Fitting a nanobody to an acidic helical surface

A surface crowded with aspartate and glutamate is awkward to bind, because covering a carboxylate strips away water that the partner must compensate for. The site considered here, on a Crp/Fnr family transcriptional regulator from Gammaproteobacteria, is mostly helical and mixes such acids with a few basic, polar and hydrophobic side chains. All structures and binding effects described below come from computation, and none has been measured.

Target sequence: MDAFDQLRKIFSALSGDDRNALLRYATFLHHDGDGVKSGEVVEAAAKENPQGLLRPKNERVVMAIRRLSETYPMLNHDKLLKQSADLMSAHLVSGREAAEVIDELEEIFQSHYQIYIDE

Starting nanobody: QVQLQESGGGLVQPGGSLRLSCAASGRSISRYAVSWFRQAPGKEREFVATAFRLSGRTFYADSVQGRFTVSRDNAKNTVYLQMNSLKPEDTAVYYCAIGTGIRDPSDYHYWGQGTQVTVSS

Backbone model:
Amino acid sequence: MDAFDQLRKIFSALSGDDRNALLRYATFLHHDGDGVKSGEVVEAAAKENPQGLLRPKNERVVMAIRRLSETYPMLNHDKLLKQSADLMSAHLVSGREAAEVIDELEEIFQSHYQIYIDE
Amino acid sequence: QVQLQESGGGLVQPGGSLRLSCAASGRSISRYAVSWFRQAPGKEREFVATAFRLSGRTFYADSVQGRFTVSRDNAKNTVYLQMNSLKPEDTAVYYCAIGTGIRDPSDYHYWGQGTQVTVSS
């Protein structure tokens, strides 16, 4: 099954609200953010701090990815997109629990931030 | 820049136990999720275990689940891998690593030198 077919199957299995969230995230990646307040990358001369966004109760994985992207606007989104898509697939296709997947997403974003700070 | 050094490897009989240490210097280990990988001769480096810093969750490869335990001691700037019920298949060079992923070695930026674990009669 090619990647487009898998994406189509994932999208058709989502609720209407989650479909909308996925489309908004894809639009953000394509057109450089649509509501991320501090999402623009400032010059590499100064290190940015994470935004102080709190993790909601009963958060859905798609919304966690958006929140983490807003929390860490300074990070390179290409690598994070791949890692986030793999974890989304683990949740939606392989049935991993949302809370576990979100914990893993948070660790991955924080790890990218730590490497950003170290460099 | 963080530097990592593994220790505690050696020769052990099947069914035995070893505890590996990953000592960090240059930076506090509390800043990182640290993962263990291993590489047997002629094989690719494979994921063994990780301990998250934020949630406290641990993840293990299926082949070591229930036998290995990862832990951390931030005061000693060290991460441990307790290996119990060792099998000949566990023979490998064991590495600790820090990076931006969980299970894929290509996502890791800082690696130790490795410590040899040999399980045989």
């Amino acid at each position: 099954m090619d990647a487009f077919d898998q994406l189509r199957k994932i999208f058709s299995a989502l609720s209407g609200d989650d479909r909308n969230a996925l489309l908004r995230y894809a639009t953000f990646l394509h057109h450089d953010g649509d509501g991320v307040k501090s999402g623009e990358v400032v010059e590499a001369a100064a290190k940015e701090n994470p935004q102080g966004l709190l993790r909601p109760k009963n958060e859905r994985v798609v919304m966690a990815i958006r929140r983490l992207s807003e929390t860490y606007p300074m990070l390179n989104h290409d690598k994070l997109l791949k890692q986030s898509a793999d974890l989304m697939s683990a949740h939606l296709v392989s049935g991993r629990e949302a809370a576990e997947v979100i914990d893993e997403l948070e660790e991955i974003f924080q790890s990218h931030y730590q490497i950003y700070i170290d460099e | 820049q963080v530097q990592l050094q593994e220790s505690g490897g050696g020769l052990v009989q099947p069914g035995g136990s070893l505890r590996l240490s990953c000592a960090a210097s240059g930076r506090s280990i509390s800043r990182y999720a640290v993962s263990w990988f291993r590489q047997a001769p002629g094989k690719e480096r494979e994921f063994v275990a990780t301990a998250f810093r934020l949630s406290g969750r641990t993840f293990y490869a299926d082949s070591v689940q229930g036998r290995f335990t990862v832990s951390r001691d931030n005061a000693k700037n060290t991460v441990y891998l307790q290996m119990n019920s060792l099998k000949p298949e566990d023979t490998a060079v064991y590495y600790c690593a820090i990076g931006t992923g969980i299970r894929d070695p290509s996502d890791y930026h800082y690696w130790g030198q490795g410590t040899q674990v040999t399980v045989s009669s």

Numbering is sequential along each chain, with no antibody scheme. At the start, the binder's CDR2 lies along target E100 to S111, its CDR1 reaches target Q114 and D118, and its CDR3 meets target K79, Q83 and residues from E104 to I115. Each step edits the parent sequence, meaning the best nanobody so far.

Step 1 combines R31N and Y32L in CDR1 with I102H in CDR3, and predicted affinity is higher. Binder position 31 keeps its contact with target Q114, while L32 gives up the tyrosine's contacts with target Q114 and D118. The isoleucine at 102 lay against target E104 and I108; in a shifted pose, the histidine meets target Q83 and hydrogen bonds to D86. Giving that acid a polar partner may explain the gain, although no edit is isolated. All three are carried forward.

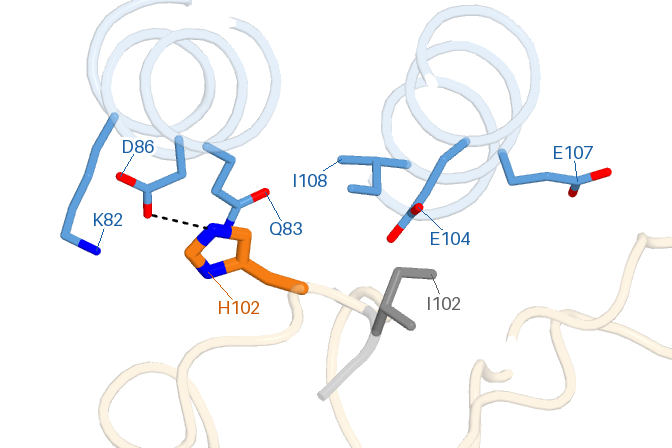
I102H near target Q83, D86, E104 and I108, with the old side chain gray, the new one orange and target residues blue. These views use one predicted model apiece and draw its polar contacts as dashes; some don't hold up in repeat predictions, and the text doesn't count them.

Step 2 tries F59Y in CDR2 and T100I in CDR3, and the variant ranks far lower. In the parent sequence, F59 rests against target E100, D103 and E104, while T100 hydrogen bonds to target Q83 and, through its backbone, S111. Isoleucine lacks threonine's hydroxyl, which may matter, but the variant cannot be placed reliably, so its contacts are unknown.

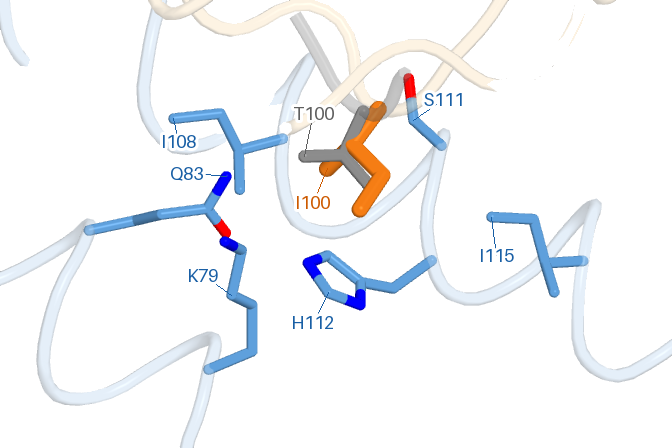
T100I among target Q83, S111 and H112.

With R27K, F52D and D104S, one edit in each CDR, step 3 gives much weaker predicted binding. No dependable complex emerges. Binder R27 and D104 had formed salt bridges with target D118 and K82, respectively, and F52 had covered target E107 and I108. An aspartate at 52 probably brings repulsion where the ring supplied nonpolar contact.

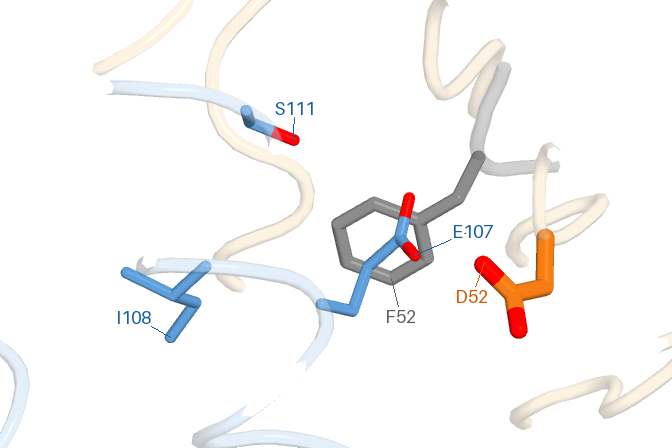
F52D beside target E107, I108 and S111.

Step 4, R27N and A33L in CDR1 with R103L in CDR3, is computed to be strongly unfavorable. The pose moves, N27 makes a hydrogen bond to target D118 in place of a salt bridge, and L33 reaches target E107. Binder R103 had paired with target E104, despite the nearby positive charge of target R96, whereas leucine finds no lasting partner. The lost charge pairs plausibly outweigh the new contacts.

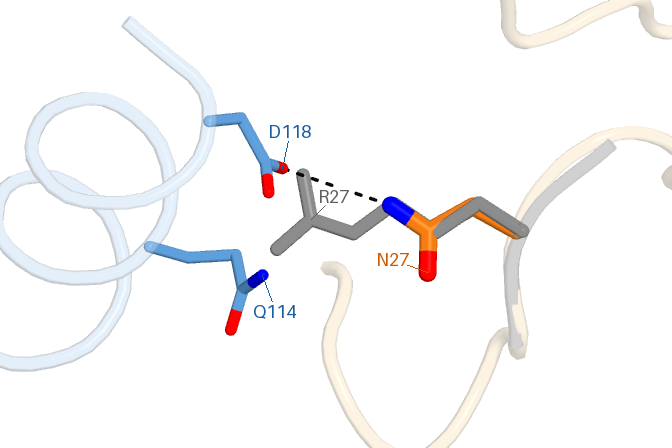
R27N with target Q114 and D118, the old binder overlaid on the new pose.

Step 5 puts R103S and D107F into CDR3, and predicted affinity is much lower. The original residues made salt bridges to target E104 and K82, respectively. Neither replacement carries a charge, which may be why the model finds no convincing arrangement.

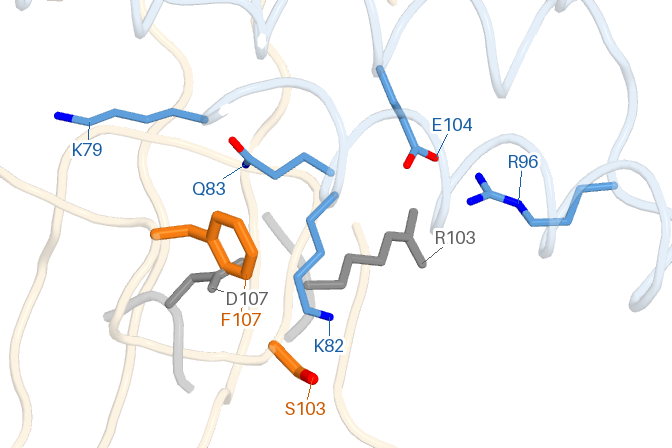
D107F and R103S near target K82, Q83, R96 and E104.

F52N and R103Q, in step 6, are expected to reduce affinity greatly. The resulting pose is uncertain. Amides can hydrogen bond, but presumably these replace neither the ring's contact with target E107 and I108 nor the arginine's attraction to target E104.

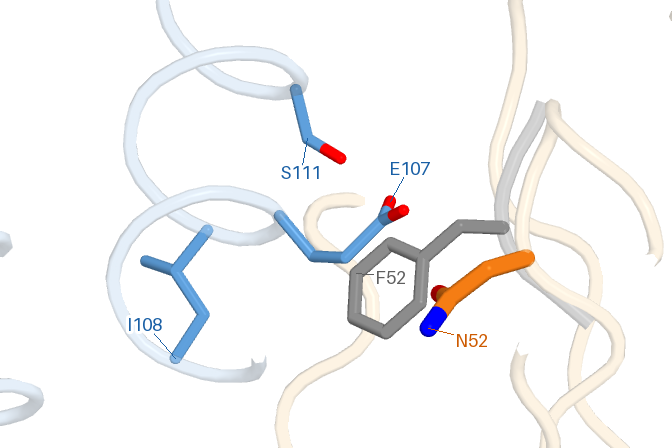
F52N alongside target E107, I108 and S111.

Step 7 makes R53T and L54A in CDR2, and predicted binding is stronger. Binder R53 had touched target Q110, while threonine has no persistent contact, and neither residue at 54 has one. The contacts do not explain this improvement. Both edits join the parent sequence.

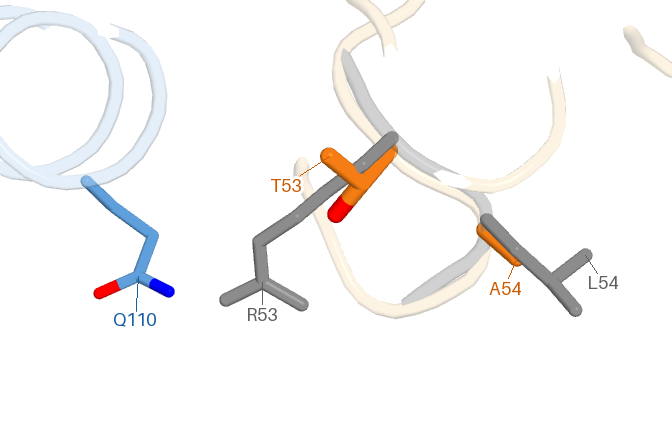
R53T and L54A with target Q110.

In step 8, F59Y with T100Y ranks far lower. Binder F59 spanned target D103, E104 and E107, but Y59 retains only E104. Binder Y100 keeps target H112 and adds K79 and I115, yet loses the backbone hydrogen bond to target S111. The larger side chains may disturb a close fit, even while reaching new neighbors.

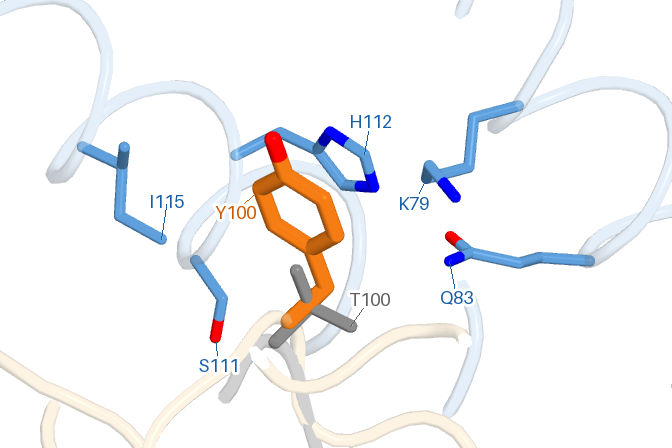
T100Y among target K79, S111, H112 and I115.

Step 9 joins F52L and T58L in CDR2 to the reversion H102I, and predicted affinity is far lower. As the pose shifts, position 52 exchanges target I108 and S111 for the acids D103 and E104, and position 58 still has no stable contact. Binder I102 returns to target E104 and I108, and the hydrogen bond to target D86 disappears, as does binder R57's salt bridge to target E107. This fits a useful role for histidine without proving it.

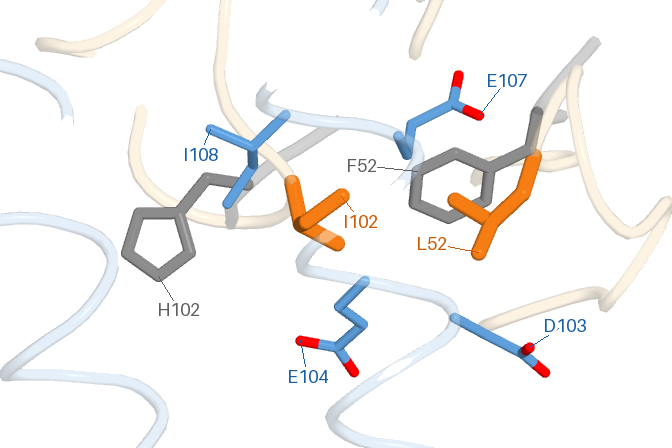
H102I and F52L near target D103, E104, E107 and I108, the old binder overlaid on the new pose.

R27I, G56Y and F59M make up step 10, which is computed to be highly unfavorable. In the parent sequence, R27 now has no regular partner and G56 only grazes target E107. The variant has no trustworthy placement, so crowding at 56 and loss of the flat ring at 59 remain possible explanations.

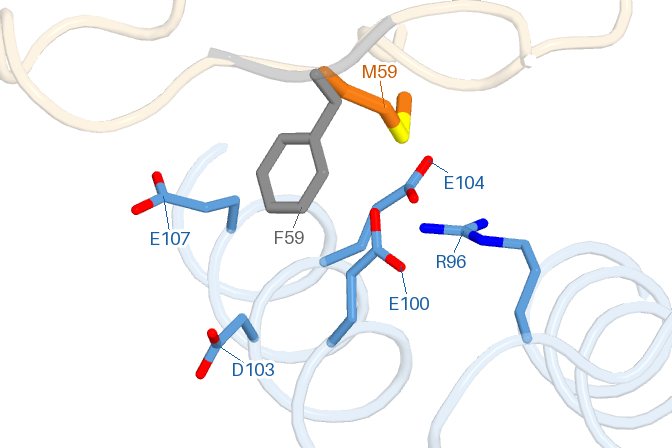
F59M near target D103, E104 and E107, the variant overlaid on the earlier pose.

Predicted binding is much weaker in step 11, with F52L, F59M and R103E. The new contacts cannot be assigned. Two rings that lay on the target helix are gone, and the charge reversal would be expected to repel target E104, the arginine's former partner.

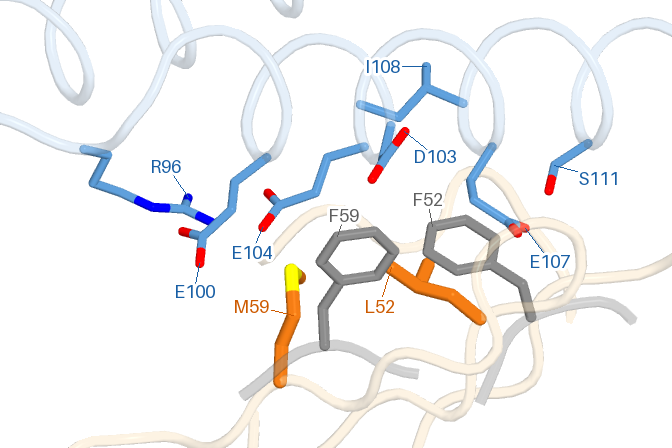
F59M and F52L with target D103, E104, E107 and I108.

Step 12 introduces R57H, F59T and T100A, and ranks far lower. Although close to target R55, binder R57 had formed salt bridges with target D103, E106 and E107. A shorter, mostly neutral histidine is unlikely to reproduce that network. The other edits also trim interface side chains, and the binder's position is left unresolved.

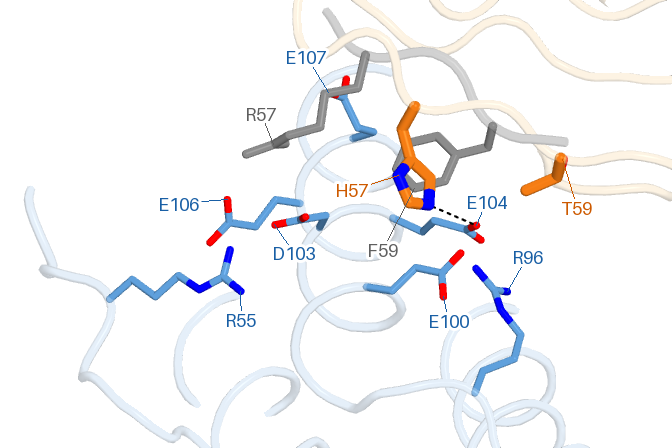
R57H and F59T among target R55, D103, E106 and E107.

The edits of step 13, G56N, F59H and R103L, are expected to reduce affinity sharply. No clear binding mode is found. Histidine keeps a ring at 59, but a smaller, more polar one, and leucine cannot form the salt bridge to target E104. Either could contribute, as could replacing the glycine.

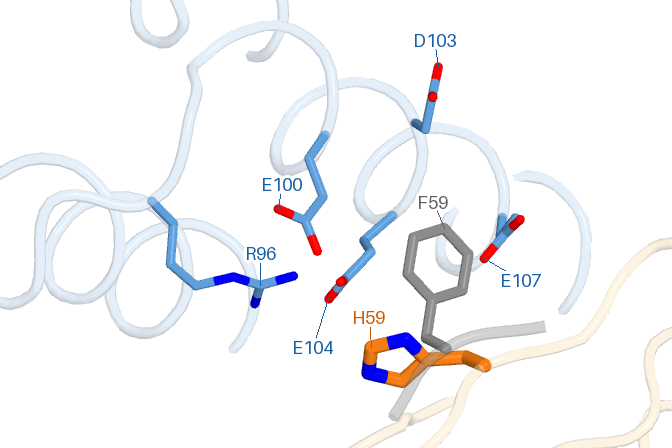
F59H beside target D103, E104 and E107.

Step 14 changes CDR2 through F52L, R57L and F59Y, and predicted affinity is much lower. All three original residues met target E107, so the edits probably undermine one shared patch, although the modelled complex is too uncertain to show how.

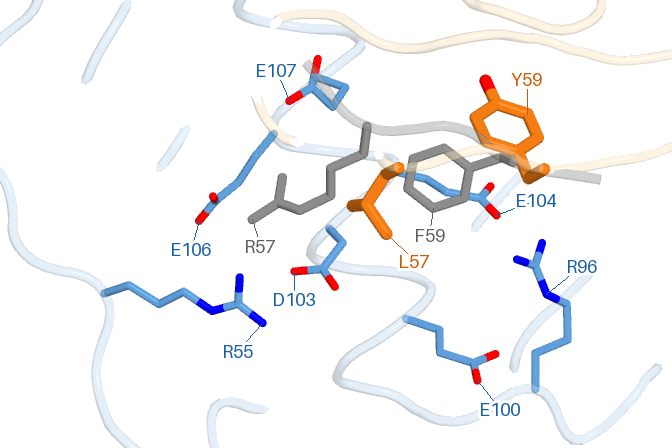
R57L and F59Y near target D103, E104, E106 and E107.

Step 15 pairs A33V with F59Y, a combination computed to be very unfavorable. Binder A33 only brushed target S111, and the variant settles into no reliable pose. Valine may crowd the interface, or the tyrosine hydroxyl may fit poorly against the acidic helix. Every variant containing F59Y ranks far lower, but none tests it alone.

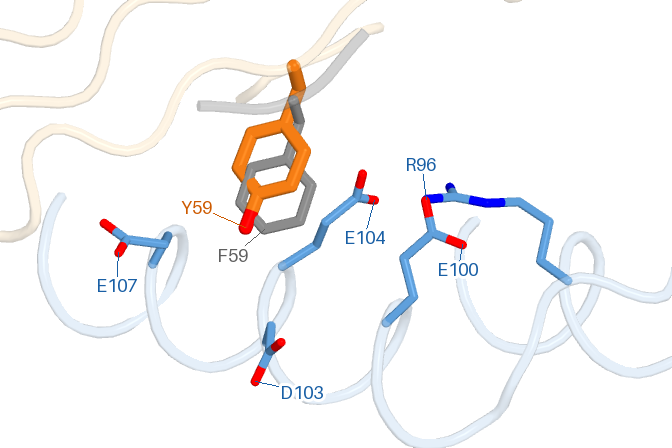
F59Y with target D103, E104 and E107.

For step 16, G56T and F59L in CDR2 accompany G101P in CDR3, and predicted binding is far weaker. The pose changes, leaving T56 and L59 without consistent contacts. Binder P101 presses against target S111, but T100 loses its backbone hydrogen bond to that serine and H102 no longer rests on target D86. Proline may restrict a loop shape that glycine allows.

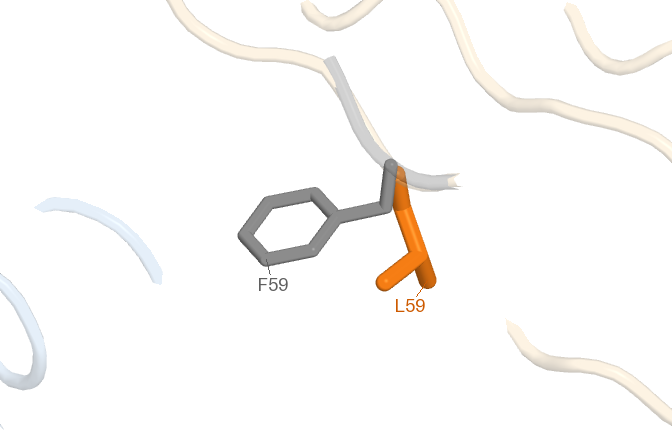
F59L, with the old binder overlaid on the new pose and no target residue near enough to draw.

The best design overall comes from step 7. It carries R31N, Y32L, R53T, L54A and I102H, ranks far higher than the starting nanobody, and has a confidently predicted interface.

Final nanobody: QVQLQESGGGLVQPGGSLRLSCAASGRSISNLAVSWFRQAPGKEREFVATAFTASGRTFYADSVQGRFTVSRDNAKNTVYLQMNSLKPEDTAVYYCAIGTGHRDPSDYHYWGQGTQVTVSS

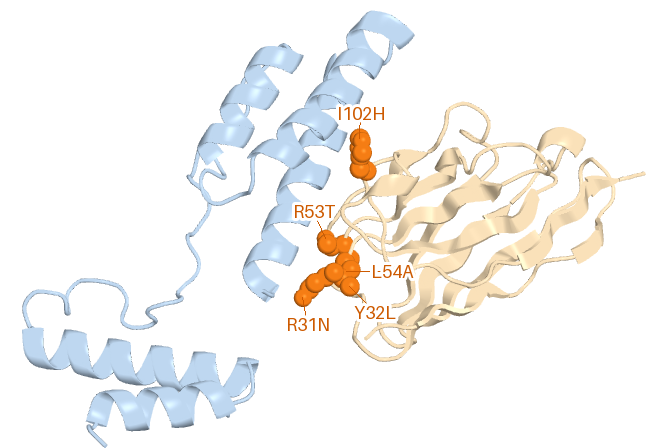
The whole final complex, with the target pale blue, the binder pale orange and side chains that differ from the start as orange spheres.

The predictions favor a binder that meets this target's acids with long, positive side chains: R57 for target D103, E106 and E107, and R103 for target E104. Alongside these, they favor phenylalanines, with F52 over target E107, I108 and S111, and F59 along target D103, E104 and E107. In CDR3 they favor a compact T100, whose backbone hydrogen bonds to target S111, and a polar H102 that reaches target D86. Binder N31 and D107 add contacts with target Q114 and Q83, respectively, while small residues suffice at binder positions 53 and 54.

The predictions disfavor removing or reversing the charges at binder positions 57 and 103, replacing either phenylalanine, even with tyrosine at 59, and adding bulk at 33, 56, 100 or 101. Because the edits always come in groups, these preferences are inferences, best supported at positions 52, 59 and 103, where many different combinations point the same way.